Mutating a minibinder against a DUF985 domain-containing protein

The target is a DUF985 domain-containing protein from Chaetothyriales.

Target sequence: MAPSADSIIATLNLTAHPEGGYFRETFRDDSSSPQQSRPASTLIYYLLRSTQFSALHRLDATEVWHFYAGTAALEVVELPVDGDGRVGPKVTRLGMRLEEGERPQCVVGKGTWFGARLAREGGGGEGEGERWALVGCTVAPGFLFEKFEMGSRERLLAEWPGCEDVVRELTRDG

Starting binder sequence: MTEEEKKEKFIEFLEDMLENNGDMSKEDLVYEIFKFAKKNGIKVNMDAWYRELASGKLTSKEILEKLIEIVKSQ

The predicted pose of the binder on its target:
């Protein structure tokens, strides 16, 4: 029997994340930093269900998304880092259907605005069954709350006019 | 603002939410606290929050009550 999103949240003891979705930090590598100001890396479980999205956010560190399981793949959406913002977003399909071009890893470089959503399935299937995806997220150097920024819809629209649809979809302040 | 002024402002925010919006979802609660903290330069220890408050069966109102108590004791 496939697990439900609620059962995963309970089993892995996940809680709400400010960007959306559910998470728990399972590892923080403090022992490798001689300056002790920042962990070398951090790791979380992250779960996204169909009523949620990962709001556009940015870190001063590289974040790697690892697909673990799901009833749906994820789309990791990045606002382009070069140019004048007139180019559309970069979308990576995170999942295990390798023959369809999905890959279970996605690397997002530091300083990149990005978010995520469950990949759309074709037409309305049965309509039953909750859609969800479970991933791991590694951040190196490790996650710090003071370096985490969530995007403002107004500012992101001004800077990335070529990404209007995804900016409107993946912001919470609008 | 001094750190003491930030603490007082944070307590006022939490008390206002408790009185006026104490039945919001946990998802909305976490978002609103994060937004306020970032806007005002207030550090939030997400690990301490998570382990003590959000992992239990507490309602949003009970979480706010406990968080206010924690912040006042610092």

Nothing here has been measured at the bench: every structure and every effect on binding is a computed prediction.

Is the binder double mutation Lys38→Val/Tyr50→Arg favourable or unfavourable for binding? Strongly unfavourable, by prediction, so the starting design remains the current lead. There, Lys38 on helix 2 hydrogen-bonds to the backbone of target Glu146 and Phe148, while Tyr50 on helix 3 rests against target Thr15. A valine side chain cannot make those bonds, and arginine replaces a ring with a flexible, charged chain. The mutant cannot be placed reliably on the target, however, and neither mutation can be singled out.

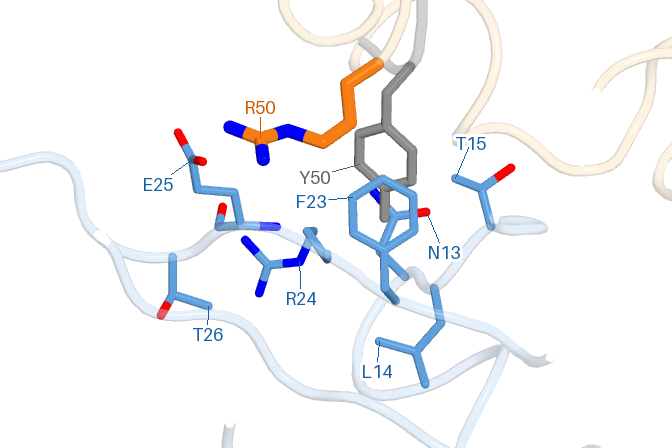
Tyr50→Arg laid onto the earlier pose near target Thr15, Phe23 and Arg24, with the old side chain gray, the new one orange and target residues blue. Each close-up shows one of several predicted models, with close polar atoms joined by dashes; the text counts only contacts that most of the models share.

Would the Lys26→Gln mutant bind more weakly than the current lead, or more strongly? Much more strongly, the prediction says, and it becomes the current lead. Lys26, on helix 2, only grazes target Ala16, whereas glutamine lies against it and hydrogen-bonds to its backbone. The binder also shifts, bringing its Tyr50 onto target Phe143, its Arg51 onto target Arg28 and its Leu53 onto target Phe23. A neutral amide suits an exposed backbone, and the gain probably reflects both that bond and the new seating of helix 3.

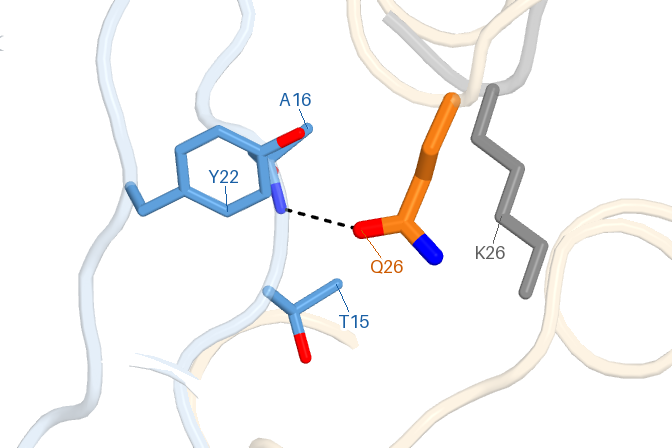
Lys26→Gln beside target Thr15, Ala16 and Tyr22.

Would the binder bind better or worse after Ala54→Tyr? Far worse, as modelled, and the mutation is dropped. Ala54 on helix 3 sits against target Phe23, close enough for a backbone-to-backbone hydrogen bond with target Glu25. Tyrosine touches target Asn13 instead, the binder moves, and its Gln26 loses hold of target Ala16. The ring is probably too large for so close an approach.

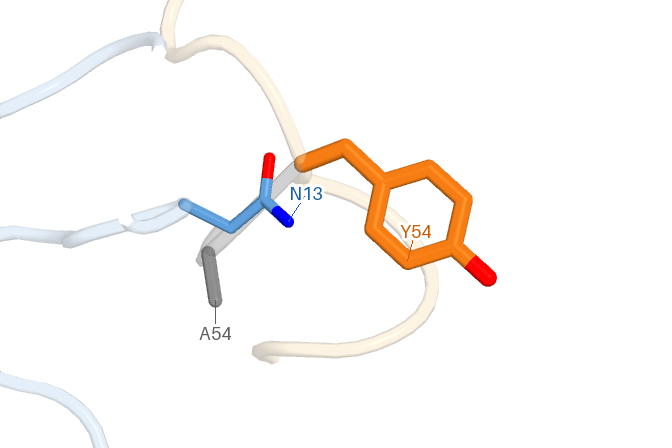
Ala54→Tyr near target Asn13, with the old binder laid onto the new pose.

Does Lys38→Met/Met46→Ile favour binding or disfavour it? It is predicted to disfavour it heavily, so the current lead stands. In that design, Lys38 hydrogen-bonds to the backbone of target Met150, and Met46 on helix 3 leans on target Phe145. Methionine lacks lysine's donor group, and branched isoleucine may fit a ring less easily than pliable methionine. With no trustworthy pose for the mutant, both ideas remain conjecture.

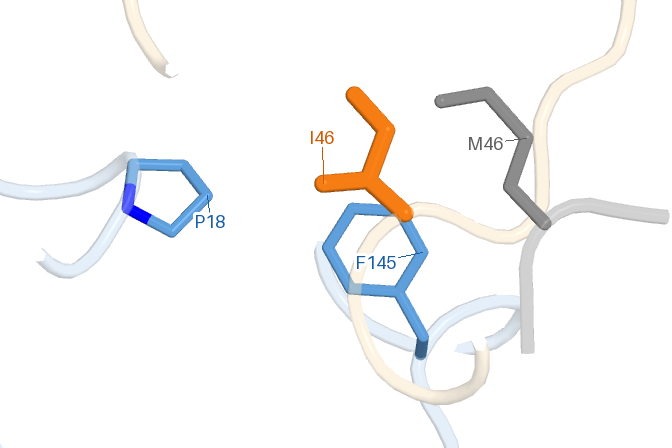
Met46→Ile laid onto the earlier pose, near target Pro18 and Phe145.

Should Gly56→Ala weaken binding or strengthen it? The computed binding is much weaker, and glycine stays. This binder loop residue only brushes target Asn13, Thr15 and Arg24, and alanine makes no lasting contact. Yet the pose changes, and binder Gln26 and Asp47 lose their bonds to the backbone of target Ala16 and Phe145, respectively. The residue's own contacts explain little; perhaps the loop needs a conformation that glycine adopts more easily.

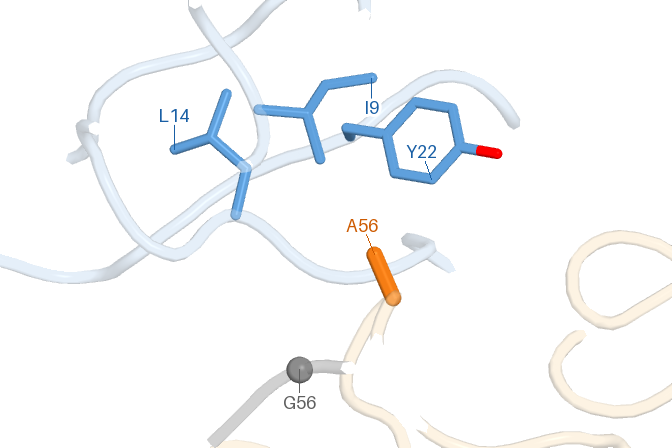
Gly56→Ala with target Ile9, Leu14 and Tyr22, the old binder laid onto the new pose.

Is binding better or worse with Ala54→Val/Lys57→Arg? Far worse, according to the prediction, and neither is kept. Valine still touches target Phe23 but loses the backbone bond to target Glu25. In the binder's loop, Lys57 bonds through its backbone to target Asn13 and Thr15; arginine keeps a bond to Asn13 and reaches target Ala10, but gives up Thr15. Binder Gln26 also leaves target Ala16. Crowding by valine is plausible, though the two mutations cannot be separated.

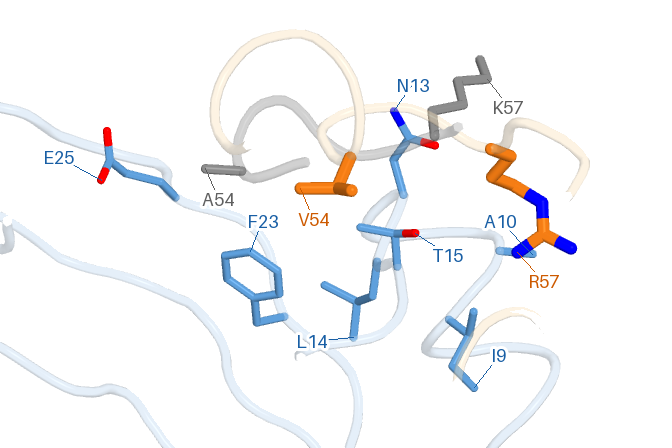
Ala54→Val/Lys57→Arg among target Ala10, Asn13, Thr15, Phe23 and Glu25.

Is Gln26→Tyr a favourable mutation or an unfavourable one? Very unfavourable in the model, so glutamine is retained. Tyrosine still hydrogen-bonds to the backbone of target Ala16 and even adds contact with target Thr15. But the binder shifts, its Glu27 loses a bond to target Gln52, and its Asp47 leaves target Phe145. The bond to Ala16 is apparently insufficient if the side chain making it disturbs the wider fit.

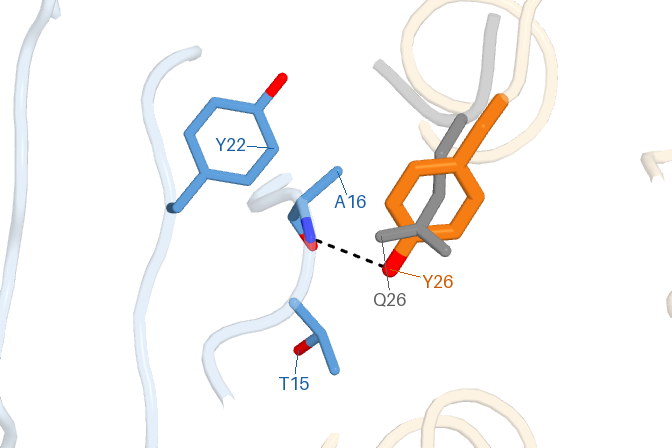
Gln26→Tyr beside target Thr15, Ala16 and Tyr22.

Would the Tyr31→Lys/Asp47→Glu mutant be a weaker binder than the current lead, or a stronger one? Weaker, as computed, and it is set aside. Tyr31 on helix 2 lies against target Met150 and Arg172; lysine loses the methionine and puts a positive charge beside the arginine. On helix 3, Glu47 keeps aspartate's bonds to the backbone of target Phe145 and Glu146 and adds contact with target Leu144. Lysine looks the likelier culprit, but it is not tested alone.

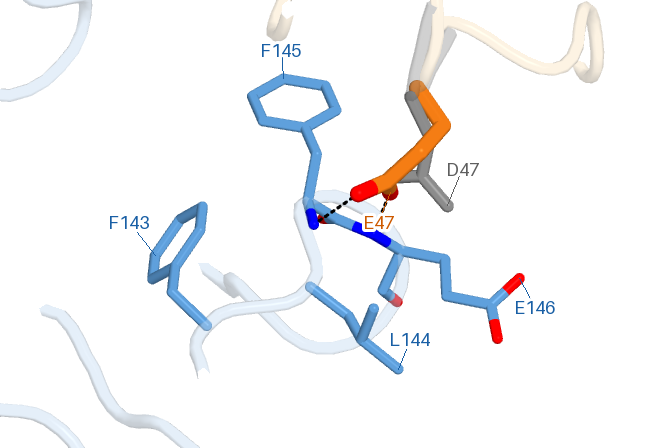
Asp47→Glu beside target Phe143, Leu144, Phe145 and Glu146.

Would the binder do better or worse after Tyr50→Ser? Worse, by prediction, so tyrosine stays. In the current lead, Tyr50 nestles among target His17, Phe23, Phe143 and Phe145. Serine touches target Phe23 and Arg24 and bonds to the backbone of target Glu25, while the binder shifts and its Gln26 comes off target Ala16. The new hydrogen bond seemingly cannot repay the loss of a ring spanning that aromatic cluster.

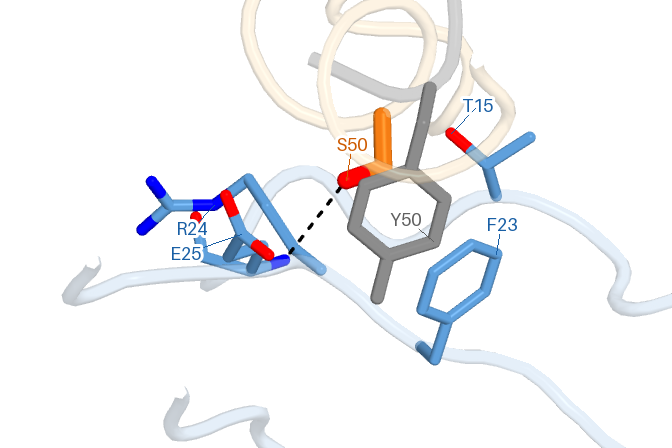
Tyr50→Ser near target Phe23, Arg24 and Glu25, with the old binder laid onto the new pose.

Does Val30→Ile count for binding or against it? Against it, in the prediction, and valine is kept. Val30 on helix 2 fits against target Ala16, His17 and Pro18. Isoleucine, although larger, loses His17, while binder Glu27 gains some contact with target Gln52. Shape appears to matter more here than added hydrophobic surface.

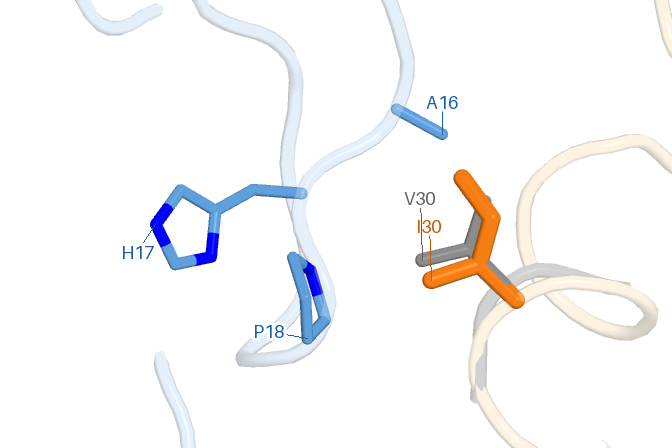
Val30→Ile with target Ala16, His17 and Pro18.

Would the Tyr50→His mutant hold the target more weakly or more strongly? Much more weakly, as modelled, leaving the current lead in place. Histidine sits by target Thr15 and Arg24 instead of within the aromatic cluster, the pose shifts, and binder Asp47 parts from target Phe145. A smaller, more polar ring is probably a poor substitute among phenylalanines, though the contacts do not explain why it fares worse than serine.

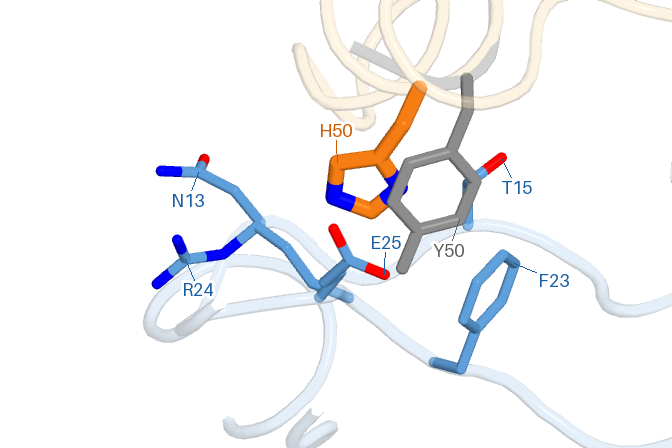
Tyr50→His near target Thr15, Phe23 and Arg24, with the old binder laid onto the new pose.

Does binding get better or worse with Gln26→Val? It is expected to get far worse, and the mutant is discarded. Valine merely skims target Thr15 and Ala16, and its side chain cannot replace glutamine's hydrogen bond. Binder Lys57 also loses its backbone bonds to target Asn13 and Thr15. Position 26 seems to need both reach and a slim, neutral polar tip.

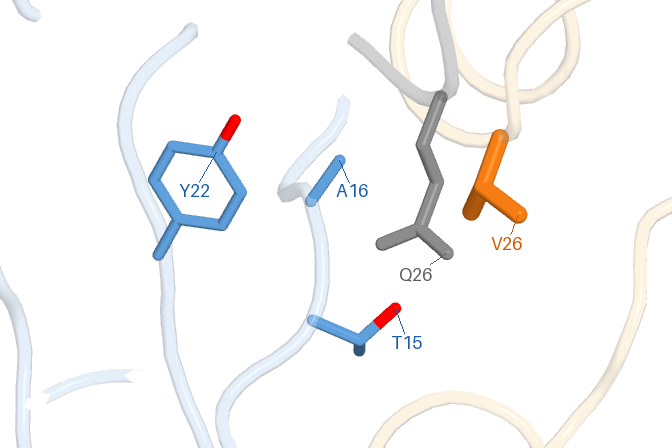
Gln26→Val beside target Thr15, Ala16 and Tyr22.

Is Tyr50→Phe/Ala54→Val favourable or unfavourable? Strongly unfavourable, as computed, so neither goes forward. The binder shifts: Phe50 is out of the aromatic cluster and scarcely reaches target Thr15, and Val54 rests on that threonine instead of target Phe23 and Glu25. It is tempting to blame the missing hydroxyl, but valine at 54 also appears in an earlier poor mutant, and either mutation could be responsible.

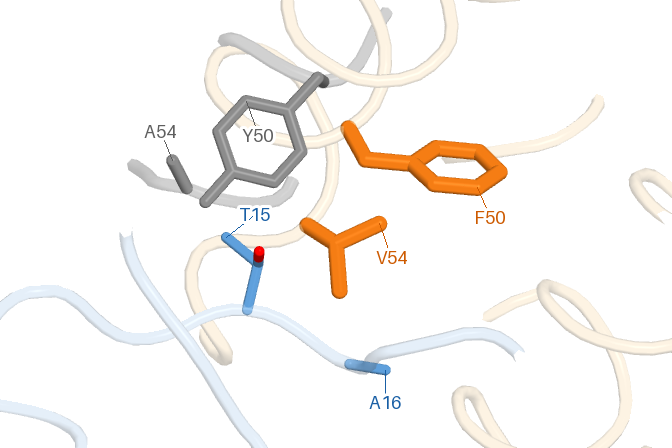
Tyr50→Phe/Ala54→Val near target Thr15 and Ala16, with the old binder laid onto the new pose.

Would Asn45→Gly/Lys57→Phe make binding weaker or stronger? Stronger, the prediction says, and this mutant becomes the current lead. Loop position 45 has no consistent target contact before or after. Phe57 still lies against target Asn13 but lacks the backbone bonds that Lys57 makes. Meanwhile, the backbone of binder Leu53 gains a bond to target Thr15, and binder Asp47 leaves target Phe145. These exchanges do not clearly explain the gain, and neither mutation can claim it alone.

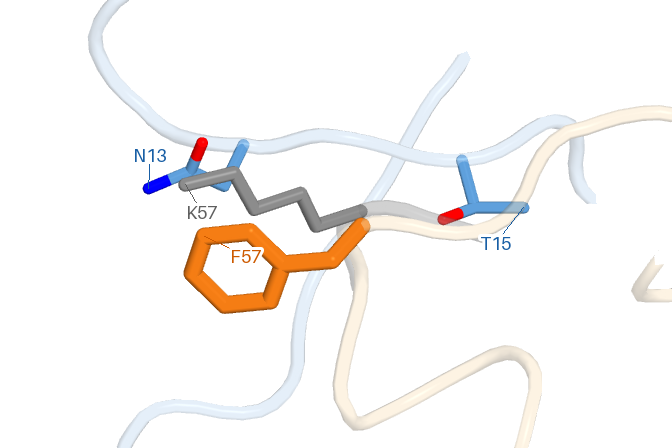
Lys57→Phe beside target Asn13 and Thr15.

Would the binder bind better or worse after Ala54→Gly? Neither; predicted binding is similar, and the current lead keeps alanine. Glycine loses contact with target Phe23 but preserves the backbone bond to target Glu25, which also gains a salt bridge from binder Arg51. Alongside the tyrosine and valine mutants, this suggests that position 54 chiefly needs to be small enough to let the backbones meet.

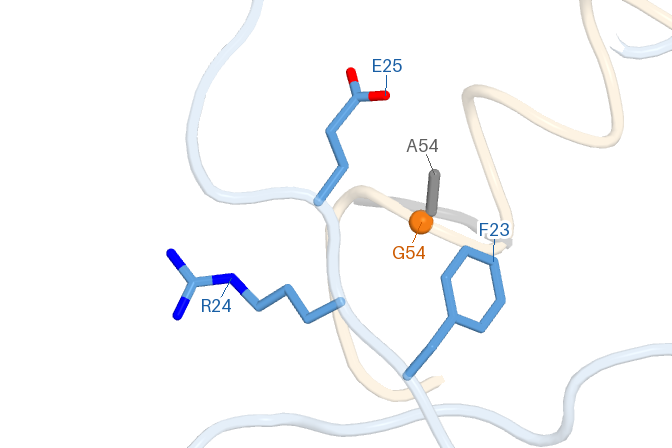
Ala54→Gly beside target Phe23, Arg24 and Glu25.

The best design overall carries Lys26→Gln/Asn45→Gly/Lys57→Phe. It is predicted to bind far better than the starting design, with a confidently modelled interface.

Final binder sequence: MTEEEKKEKFIEFLEDMLENNGDMSQEDLVYEIFKFAKKNGIKVGMDAWYRELASGFLTSKEILEKLIEIVKSQ

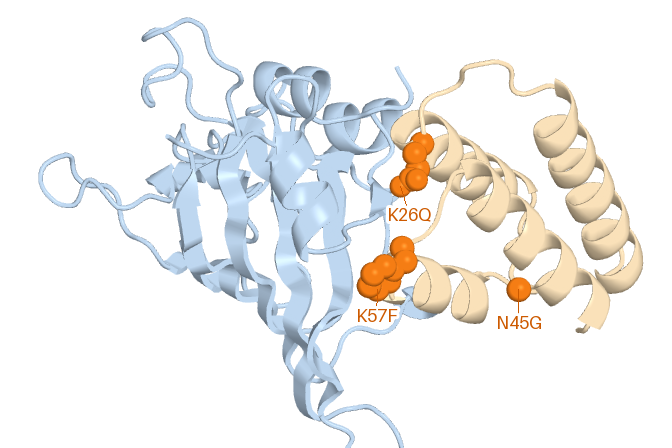
The whole final complex, with the target pale blue, the binder pale orange and the side chains that differ from the start as orange spheres.

What, then, does this target want from a binder? On helix 2, the predictions favour glutamine at 26, bonding to the backbone of target Ala16, and valine at 30, fitted against target Ala16, His17 and Pro18. On helix 3, they favour tyrosine at 50 among target His17, Phe23, Phe143 and Phe145, and alanine or glycine at 54 beside target Glu25. In the loops, they favour glycine at 56, along with Gly45 and Phe57 as a pair.

The modelled interface also rests on binder Glu27 bonding to target Tyr22 and Gln52, and on binder Tyr31, Phe34 and Met46 covering the largely hydrophobic surface around target Phe145, Phe148 and Met150, although no mutant tests these positions singly. The predictions argue against lysine, valine or tyrosine at 26, isoleucine at 30, smaller polar residues at 50, bulk at 54 and, more tentatively, a positive charge beside target Arg172. They favour side chains that let both helices stay seated, since a new local contact often fails to make up for a disturbed fit elsewhere.